# Substitutions in a nanobody against bacterial anthranilate synthase

The surface this nanobody covers on bacterial anthranilate synthase centers on a short helix and the loop that follows it. On one side lie strands from the target's N-terminal region, and on the other a second loop and the C-terminal end of the chain.

Target sequence: MILLIDNYDSFAFNLYQSLAGMGAQVHVVRNDAHSVEALLEQAPTAIVLSPGPGRPKDAGVCLDLLAALPKGLPVLGVCLGHQSLVEHYGGDLEVDEGPVHGKASLVHHDGQGLFRGLPSPFPCGRYHSLRAVRATLPDCLELRAWTEAGDVMAVQHTGEAHFGLQFHPESILTPQGDQLLAQFLLLSGEPATAR

Starting nanobody: QVQLQESGGGLVQAGGSLRLSCAGSGRVSELDIRAWFRQAPGKEREFVSSINRDGNRSVYRDSVKGRFTIARDNAANAVYLQMNSLKPEDTAVYYCAAKDYFAEDRYWGQGTQVTVSS

Here is the predicted structure of the unmutated complex.
Amino acid sequence: MILLIDNYDSFAFNLYQSLAGMGAQVHVVRNDAHSVEALLEQAPTAIVLSPGPGRPKDAGVCLDLLAALPKGLPVLGVCLGHQSLVEHYGGDLEVDEGPVHGKASLVHHDGQGLFRGLPSPFPCGRYHSLRAVRATLPDCLELRAWTEAGDVMAVQHTGEAHFGLQFHPESILTPQGDQLLAQFLLLSGEPATAR
Amino acid sequence: QVQLQESGGGLVQAGGSLRLSCAGSGRVSELDIRAWFRQAPGKEREFVSSINRDGNRSVYRDSVKGRFTIARDNAANAVYLQMNSLKPEDTAVYYCAAKDYFAEDRYWGQGTQVTVSS
């Protein structure tokens, strides 16, 4: 079962639909509905942290959940979820001087992790006002994707299957988004046809 | 009806091992989560371990991690707890439990006594 933490995101249902449409069993819970202990007791095969408003400190249990993860549990963080992952590992966030609202950007990548087999660059939908500070990105987070301007668009932990995407794979502005999500499901051990 | 029946409890010396079994009847294989809880005299019932529907993810209380192993056999409608390196503090009644994901209530077995002598 994939545990999807909904950070009160208007489009969290689209992320759910993409994952469930690939055959994953997904349970969606709000970031303040359960304790970390209650969430982990469910023994999920992977965790997805949704987009949402505000900063990681405002995302309910997200930071505490990341701090309590068992080894080998895959995590995908999307937008706010990505920012929570960056902050958890000791990276910094900054306010983007020009907030991005419903725009596609060309995202370059190194063809590793979730980006295996994808074209580089490719268009990605962006809906954010915060970004990771590239200069302070911790050594344990590999830069996987970036814009031409050098903005951090994706990270992957060096030792754990923890992935962050600043862009929205569930957006219609991200045509290859389902391929990224399918790669994550493969790593989670969820059957593609699981009901 | 879901019924759960524990077995394999008993008296063992510190450092010893026991294997608890929990046999399910009826629709036990239809429930998502299997778990073990324990209750020492005068204490509240506490979580020990859980295992998901597919048996590929397990959670352990910190004090038993590395010593206890949970496993489930869906074909046999059974869950097991292998307890190694037992300590006197592991003395308790051990309860099998089952529920669906995020269900408020659990189905409970009757419990089996484990006593670890010093």

All structures and binding outcomes here come from computation, and none is measured. Numbering is sequential along each chain and follows no antibody scheme.

At the start, the binder's CDR3 lays Tyr101 and Phe102 against the target's strands and Gln42, while its Arg106 forms a salt bridge with target Glu41. In CDR2, Ser50, Asn52 and Arg57 hydrogen-bond to the target backbone at Glu41, Ala43 and Gly72, respectively. Each round modifies the incumbent, the best design so far, and is compared with it.

## Round 1: I51M, Y101F

The I51M/Y101F variant is predicted to engage the target far less strongly than the incumbent. Binder Ile51 only grazes target Ala43, whereas Tyr101 lies against target Met1, Gln25, His27 and Gln42. Phenylalanine keeps that ring and drops the hydroxyl. The variant has no reliable modelled placement, so its contacts cannot explain why such mild changes cost so much. The starting design stays.

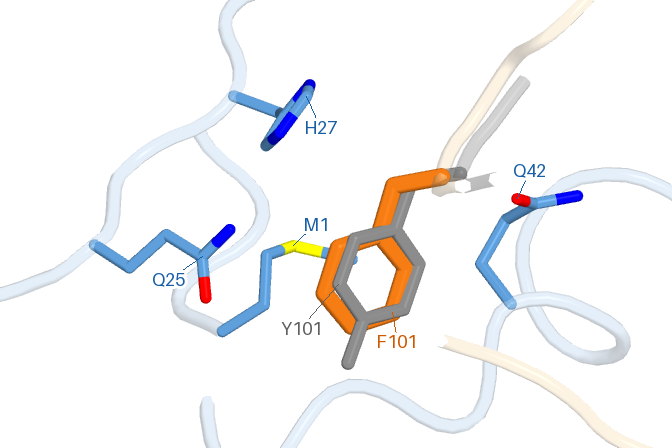
Y101F beside target Met1, Gln25, His27 and Gln42, with the old side chain gray, the new one orange and target residues blue. The close-ups each come from a single predicted structure, whose polar contacts are dashed; the text counts only contacts that most of the models share.

## Round 2: N52Q, Y101F

N52Q with Y101F is computed to be strongly unfavorable. Binder Asn52 rests on target Ala43 and hydrogen-bonds to its backbone. Glutamine carries the same amide farther out and may overshoot that partner. However, the complex is too uncertain to inspect, and Y101F is again present, so neither substitution can be singled out. Both are dropped.

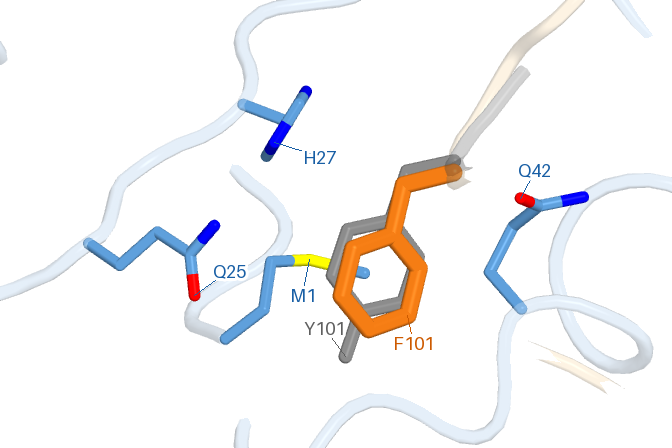
Y101F with target Met1, Gln25, His27 and Gln42.

## Round 3: I51L, Y101W

For the I51L/Y101W variant, predicted binding deteriorates sharply. Leucine rearranges the branching at a CDR2 position that hardly meets the target. Tryptophan puts a larger ring where tyrosine sits among target Met1, His27 and Gln42. Crowding is plausible, but no dependable complex emerges to show it, and the incumbent stands.

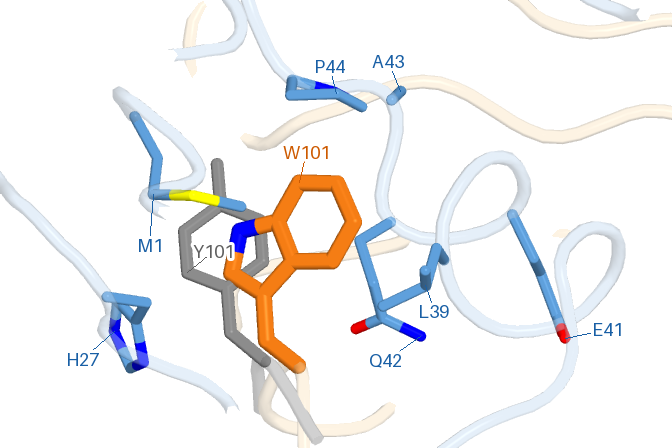
Y101W, laid onto the earlier design's pose, near target Met1, His27, Gln42 and Pro44.

## Round 4: I33V, R57D, Y101L

With I33V, R57D and Y101L, the binder is expected to hold the target much more loosely. Valine shortens a CDR1 side chain that touches target Gln42, and leucine removes the ring at 101. Aspartate replaces an arginine that reaches across target Ala43, Thr45 and Leu73 to the Gly72 backbone. A short carboxylate seems poorly suited to that largely nonpolar stretch, though the variant's placement is too unsure to tell. None is kept.

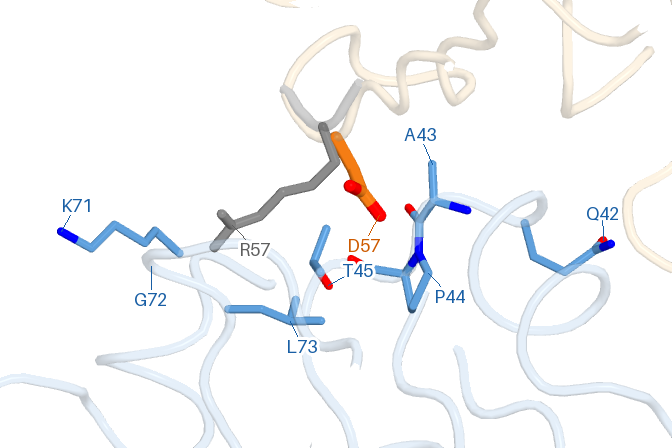
R57D, laid onto the earlier design's pose, near target Ala43, Thr45, Gly72 and Leu73.

## Round 5: D54L, Y101F, F102L

Combining D54L, Y101F and F102L hurts predicted binding badly. Leucine at 54 removes a negative charge close to target Glu190, which in principle relieves repulsion. Leucine at 102 replaces a ring that spans target Leu3, His27, Val29, His34, Leu39 and Gln42. Without a trustworthy structure, these effects and that of Y101F cannot be separated. The starting design remains the incumbent.

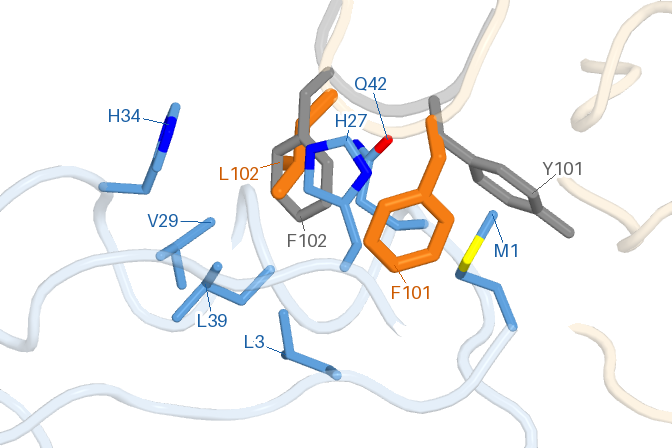
F102L and Y101F with target Met1, Leu3, His27, Val29, His34, Leu39 and Gln42.

## Round 6: K99L, Y101H, R106H

Modelled engagement by the K99L/Y101H/R106H variant wanes steeply. In the incumbent, Lys99 brushes target Gln42 and Arg106 pairs with target Glu41. The substitutions strip positive charge from beside that acidic residue and put a smaller, more polar ring at 101. Either could matter, but the variant finds no convincing position on the target and is set aside.

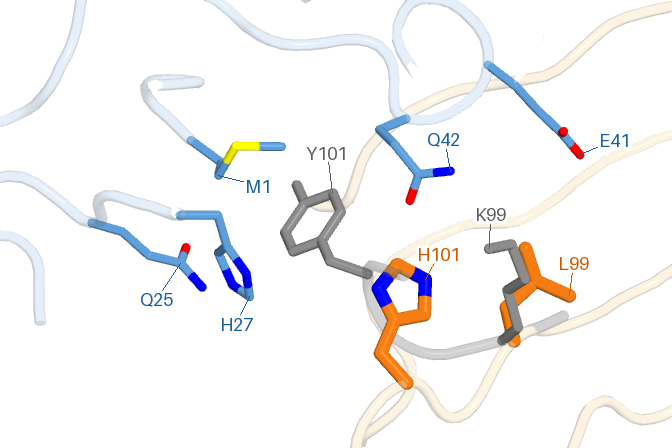
Y101H and K99L, laid onto the earlier design's pose, near target Met1, His27, Glu41 and Gln42.

## Round 7: I33V, D54L

The I33V/D54L variant is predicted to engage the target more strongly than the incumbent. Binder Val33 keeps the contact that isoleucine makes with target Gln42. At 54, the aspartate near target Glu190 gives way to a leucine resting against target Pro191. Trading charge repulsion for a nonpolar contact is a likely explanation, although the valine may contribute. Both substitutions carry forward.

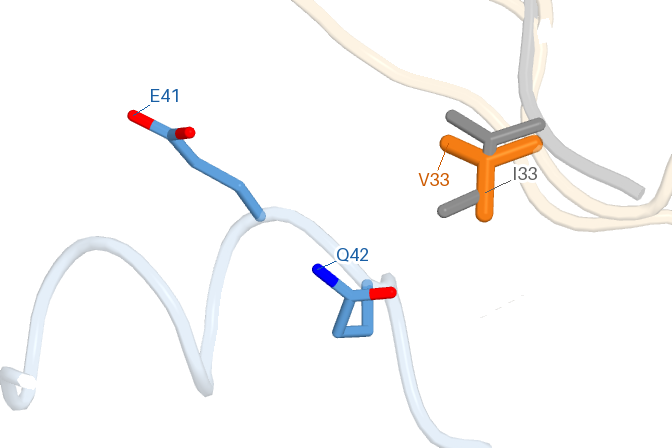
I33V beside target Glu41 and Gln42.

## Round 8: D100R, Y101F, F102L

D100R with Y101F and F102L is computed to be favorable, and this variant becomes the incumbent. Binder Arg100 only skims target Gln42, where the aspartate has no steady contact. Phe101 leaves target Gln25 and adds Leu3 and Pro44, nonpolar neighbors suited to a ring without a hydroxyl. Leu102 gives up the strands but retains target His34, Leu39 and Gln42, including its backbone hydrogen bond to Gln42. Binder Arg57 also shifts its hydrogen bonding from the target's Gly72 backbone to those of Thr45 and Ser188.

Round 5 differs from this design only in lacking I33V and D100R, so the value of the other substitutions appears to depend on their context.

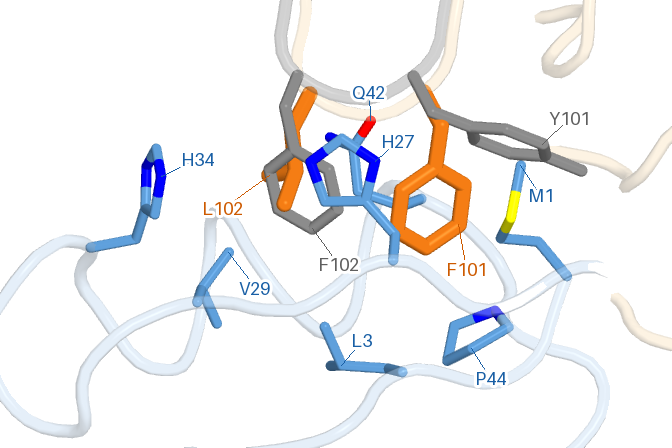
F102L and Y101F with target Met1, Leu3, His27, Val29, His34, Gln42 and Pro44.

## Round 9: S29A, V33I, L54N

For the S29A/V33I/L54N variant, predicted binding deteriorates greatly. Binder position 29 has no steady target contact either way, and the restored Ile33 still meets target Gln42. Asn54 loses the leucine's contact with target Pro191. Binder Arg57 swings back to target Gly72, and Leu102 trades target Leu39 for His27. Since asparagine is neutral, the result suggests that nonpolar contact at 54 matters beyond charge removal, though the return to Ile33 could also be responsible. The incumbent stays.

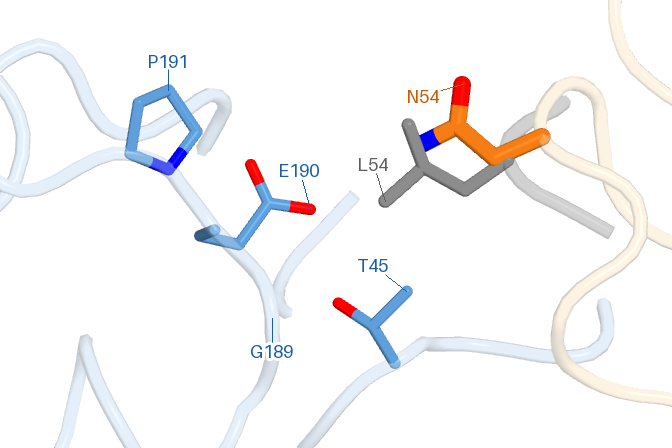
L54N near target Thr45, Gly189, Glu190 and Pro191.

## Round 10: K99G, F101I, L102F

With K99G, F101I and L102F, the binder is expected to bind far more loosely. Glycine removes the hydrogen bond that Lys99 makes to target Gln42 in the incumbent. Ile101 only grazes Gln42, abandoning target Met1, Leu3, His27 and Pro44, which suggests that a short, branched side chain cannot stand in for the ring. Phe102 adds target Ala38 but loses the backbone hydrogen bond to Gln42. A new hydrogen bond from binder Asp32 to target Gln25 evidently does not compensate, and the variant is discarded.

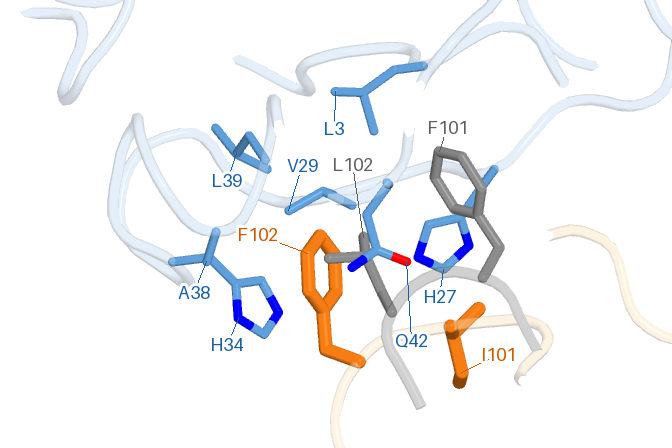
L102F and F101I with target Leu3, His27, Val29, His34, Ala38, Leu39 and Gln42.

## Round 11: N56S, R57K, K99R

The N56S/R57K/K99R change hurts predicted binding severely. Binder Ser56 loses the asparagine's light contacts with target Ser188 and Gly189. Lys57 hydrogen-bonds to the target backbone at Gly72 instead of Thr45 and Ser188, and binder Leu54 leaves target Pro191. Arg99 fails to keep the hydrogen bond to target Gln42. Although every charge is preserved, CDR2 appears to let go of the target's C-terminal end. The incumbent is unchanged.

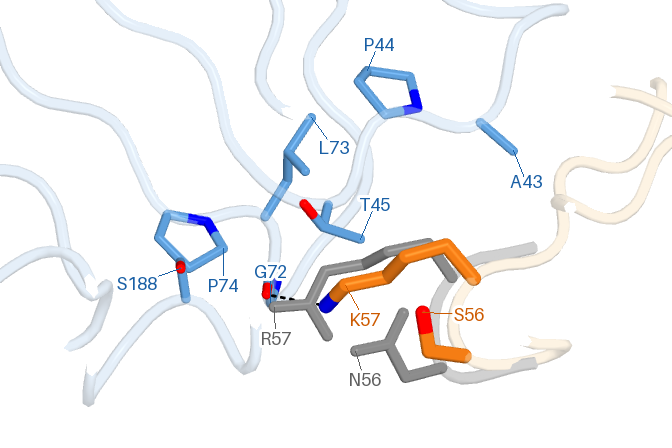
R57K and N56S near target Ala43, Pro44, Thr45, Gly72 and Ser188.

## Round 12: N52S, R100F, L102F

Modelled engagement by the N52S/R100F/L102F variant wanes. Binder Ser52 loses the hydrogen bond to the target's Ala43 backbone, probably because it is too short, and Arg57 loses target Ala43 and Ser188. Phe100 is as peripheral as the arginine it replaces. Phe102 regains target Leu3, His27 and Val29, while its neighbor Phe101 loses Leu3. The broader contact at 102 seems not to offset these losses, and nothing carries forward.

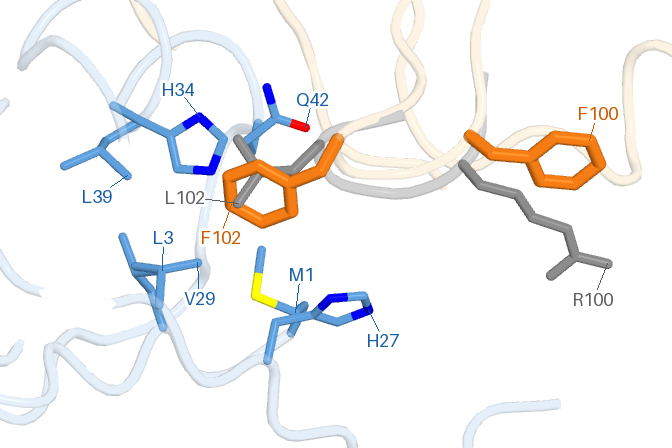
L102F and R100F with target Met1, Leu3, His27, Val29, His34, Leu39 and Gln42.

## Round 13: D32L, S50W

The D32L/S50W variant is predicted to engage the target far less strongly than the incumbent. Binder Asp32 has only a glancing contact with target Met1, but Ser50 sits close enough to hydrogen-bond to the target's Glu41 backbone. Tryptophan removes that hydroxyl and probably needs more room than the site offers. No credible complex is available to confirm a clash or to clear D32L. Both are dropped.

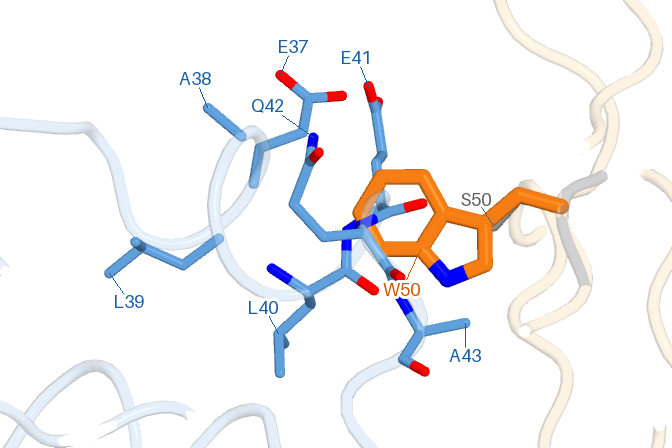
S50W, laid onto the earlier design's pose, near target Leu40, Glu41, Gln42 and Ala43.

## Round 14: I51M, R57I, R106Y

I51M with R57I and R106Y is computed to be favorable, and all are adopted. Binder Ile57 gives up the arginine's hydrogen bonds and settles against target Ala43 and Leu73, a natural match for a hydrophobic side chain. Binder Asn56 now bonds to the target's Ser188 backbone, Leu54 moves from target Pro191 to Gly189, and Leu102 gains target His27.

Met51 and Tyr106 touch the target only lightly, and Arg106 has already lost its salt bridge in the preceding incumbent. The rearrangement around 57 is thus a plausible source of the gain, but no variant isolates it.

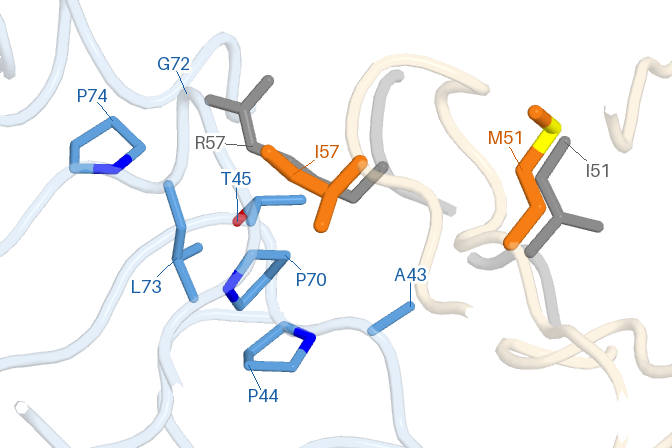
R57I and I51M near target Ala43, Thr45, Gly72 and Leu73.

## Round 15: N56L, F101V

For the N56L/F101V variant, predicted binding deteriorates markedly. Leucine cannot make the side-chain hydrogen bonds that an asparagine offers to the target's Ser188 backbone. Valine is likely too small to cover target Met1, Leu3, His27, Gln42 and Pro44 as Phe101 does. The variant cannot be placed with confidence, so the share of each substitution is unknown. The incumbent stays.

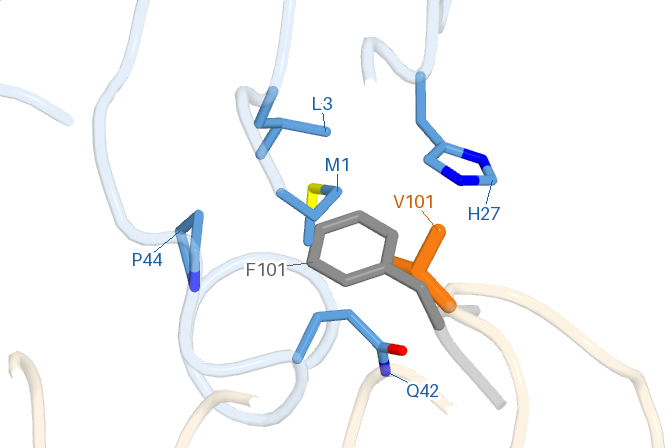
F101V with target Met1, Leu3, His27, Gln42 and Pro44.

## The resulting design

The best design is the round 14 variant, which carries I33V, I51M, D54L, R57I, D100R, Y101F, F102L and R106Y. Its interface is modelled with confidence, and it is predicted to bind far better than the starting nanobody.

Final nanobody: QVQLQESGGGLVQAGGSLRLSCAGSGRVSELDVRAWFRQAPGKEREFVSSMNRLGNISVYRDSVKGRFTIARDNAANAVYLQMNSLKPEDTAVYYCAAKRFLAEDYYWGQGTQVTVSS

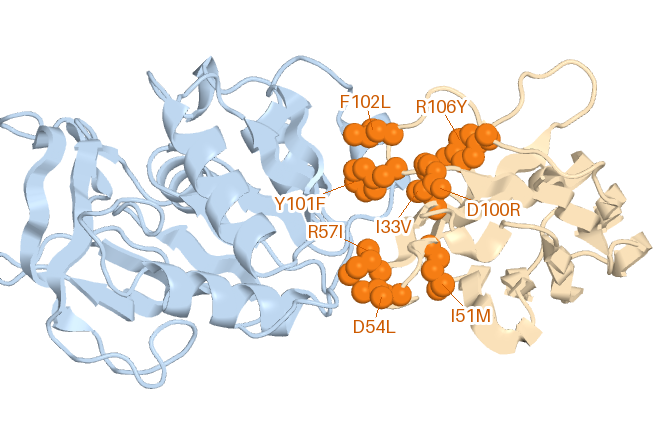
The whole final complex, with the target pale blue, the binder pale orange and side chains that differ from the start as orange spheres.

## What the predictions favor

The predictions favor nonpolar contacts arranged around hydrogen bonds to the target's backbone. In CDR3, they favor phenylalanine at 101, covering target Met1, Leu3, His27, Gln42 and Pro44. Beside it, Leu102 meets target His27, His34 and Leu39 and bonds through its backbone to Gln42. Binder Val33 also lies against Gln42, and framework Phe47 against target Glu41.

In CDR2, short polar side chains suit positions 50, 52 and 56, where serine and the asparagines reach the target backbone at Glu41, Ala43 and Ser188. Aliphatic side chains suit the positions among them: Leu54 against target Thr45 and Gly189, Ile57 against Ala43 and Leu73, and Val59 against Leu40 and Ala43.

The predictions disfavor variants with an acid at 54 or 57, bulk at 50, a replacement for Asn52, Asn56 or Lys99, or anything other than phenylalanine or tyrosine at 101. Every substitution is tested alongside others, so these preferences are inferences, and they apply best to the combination in which they appear.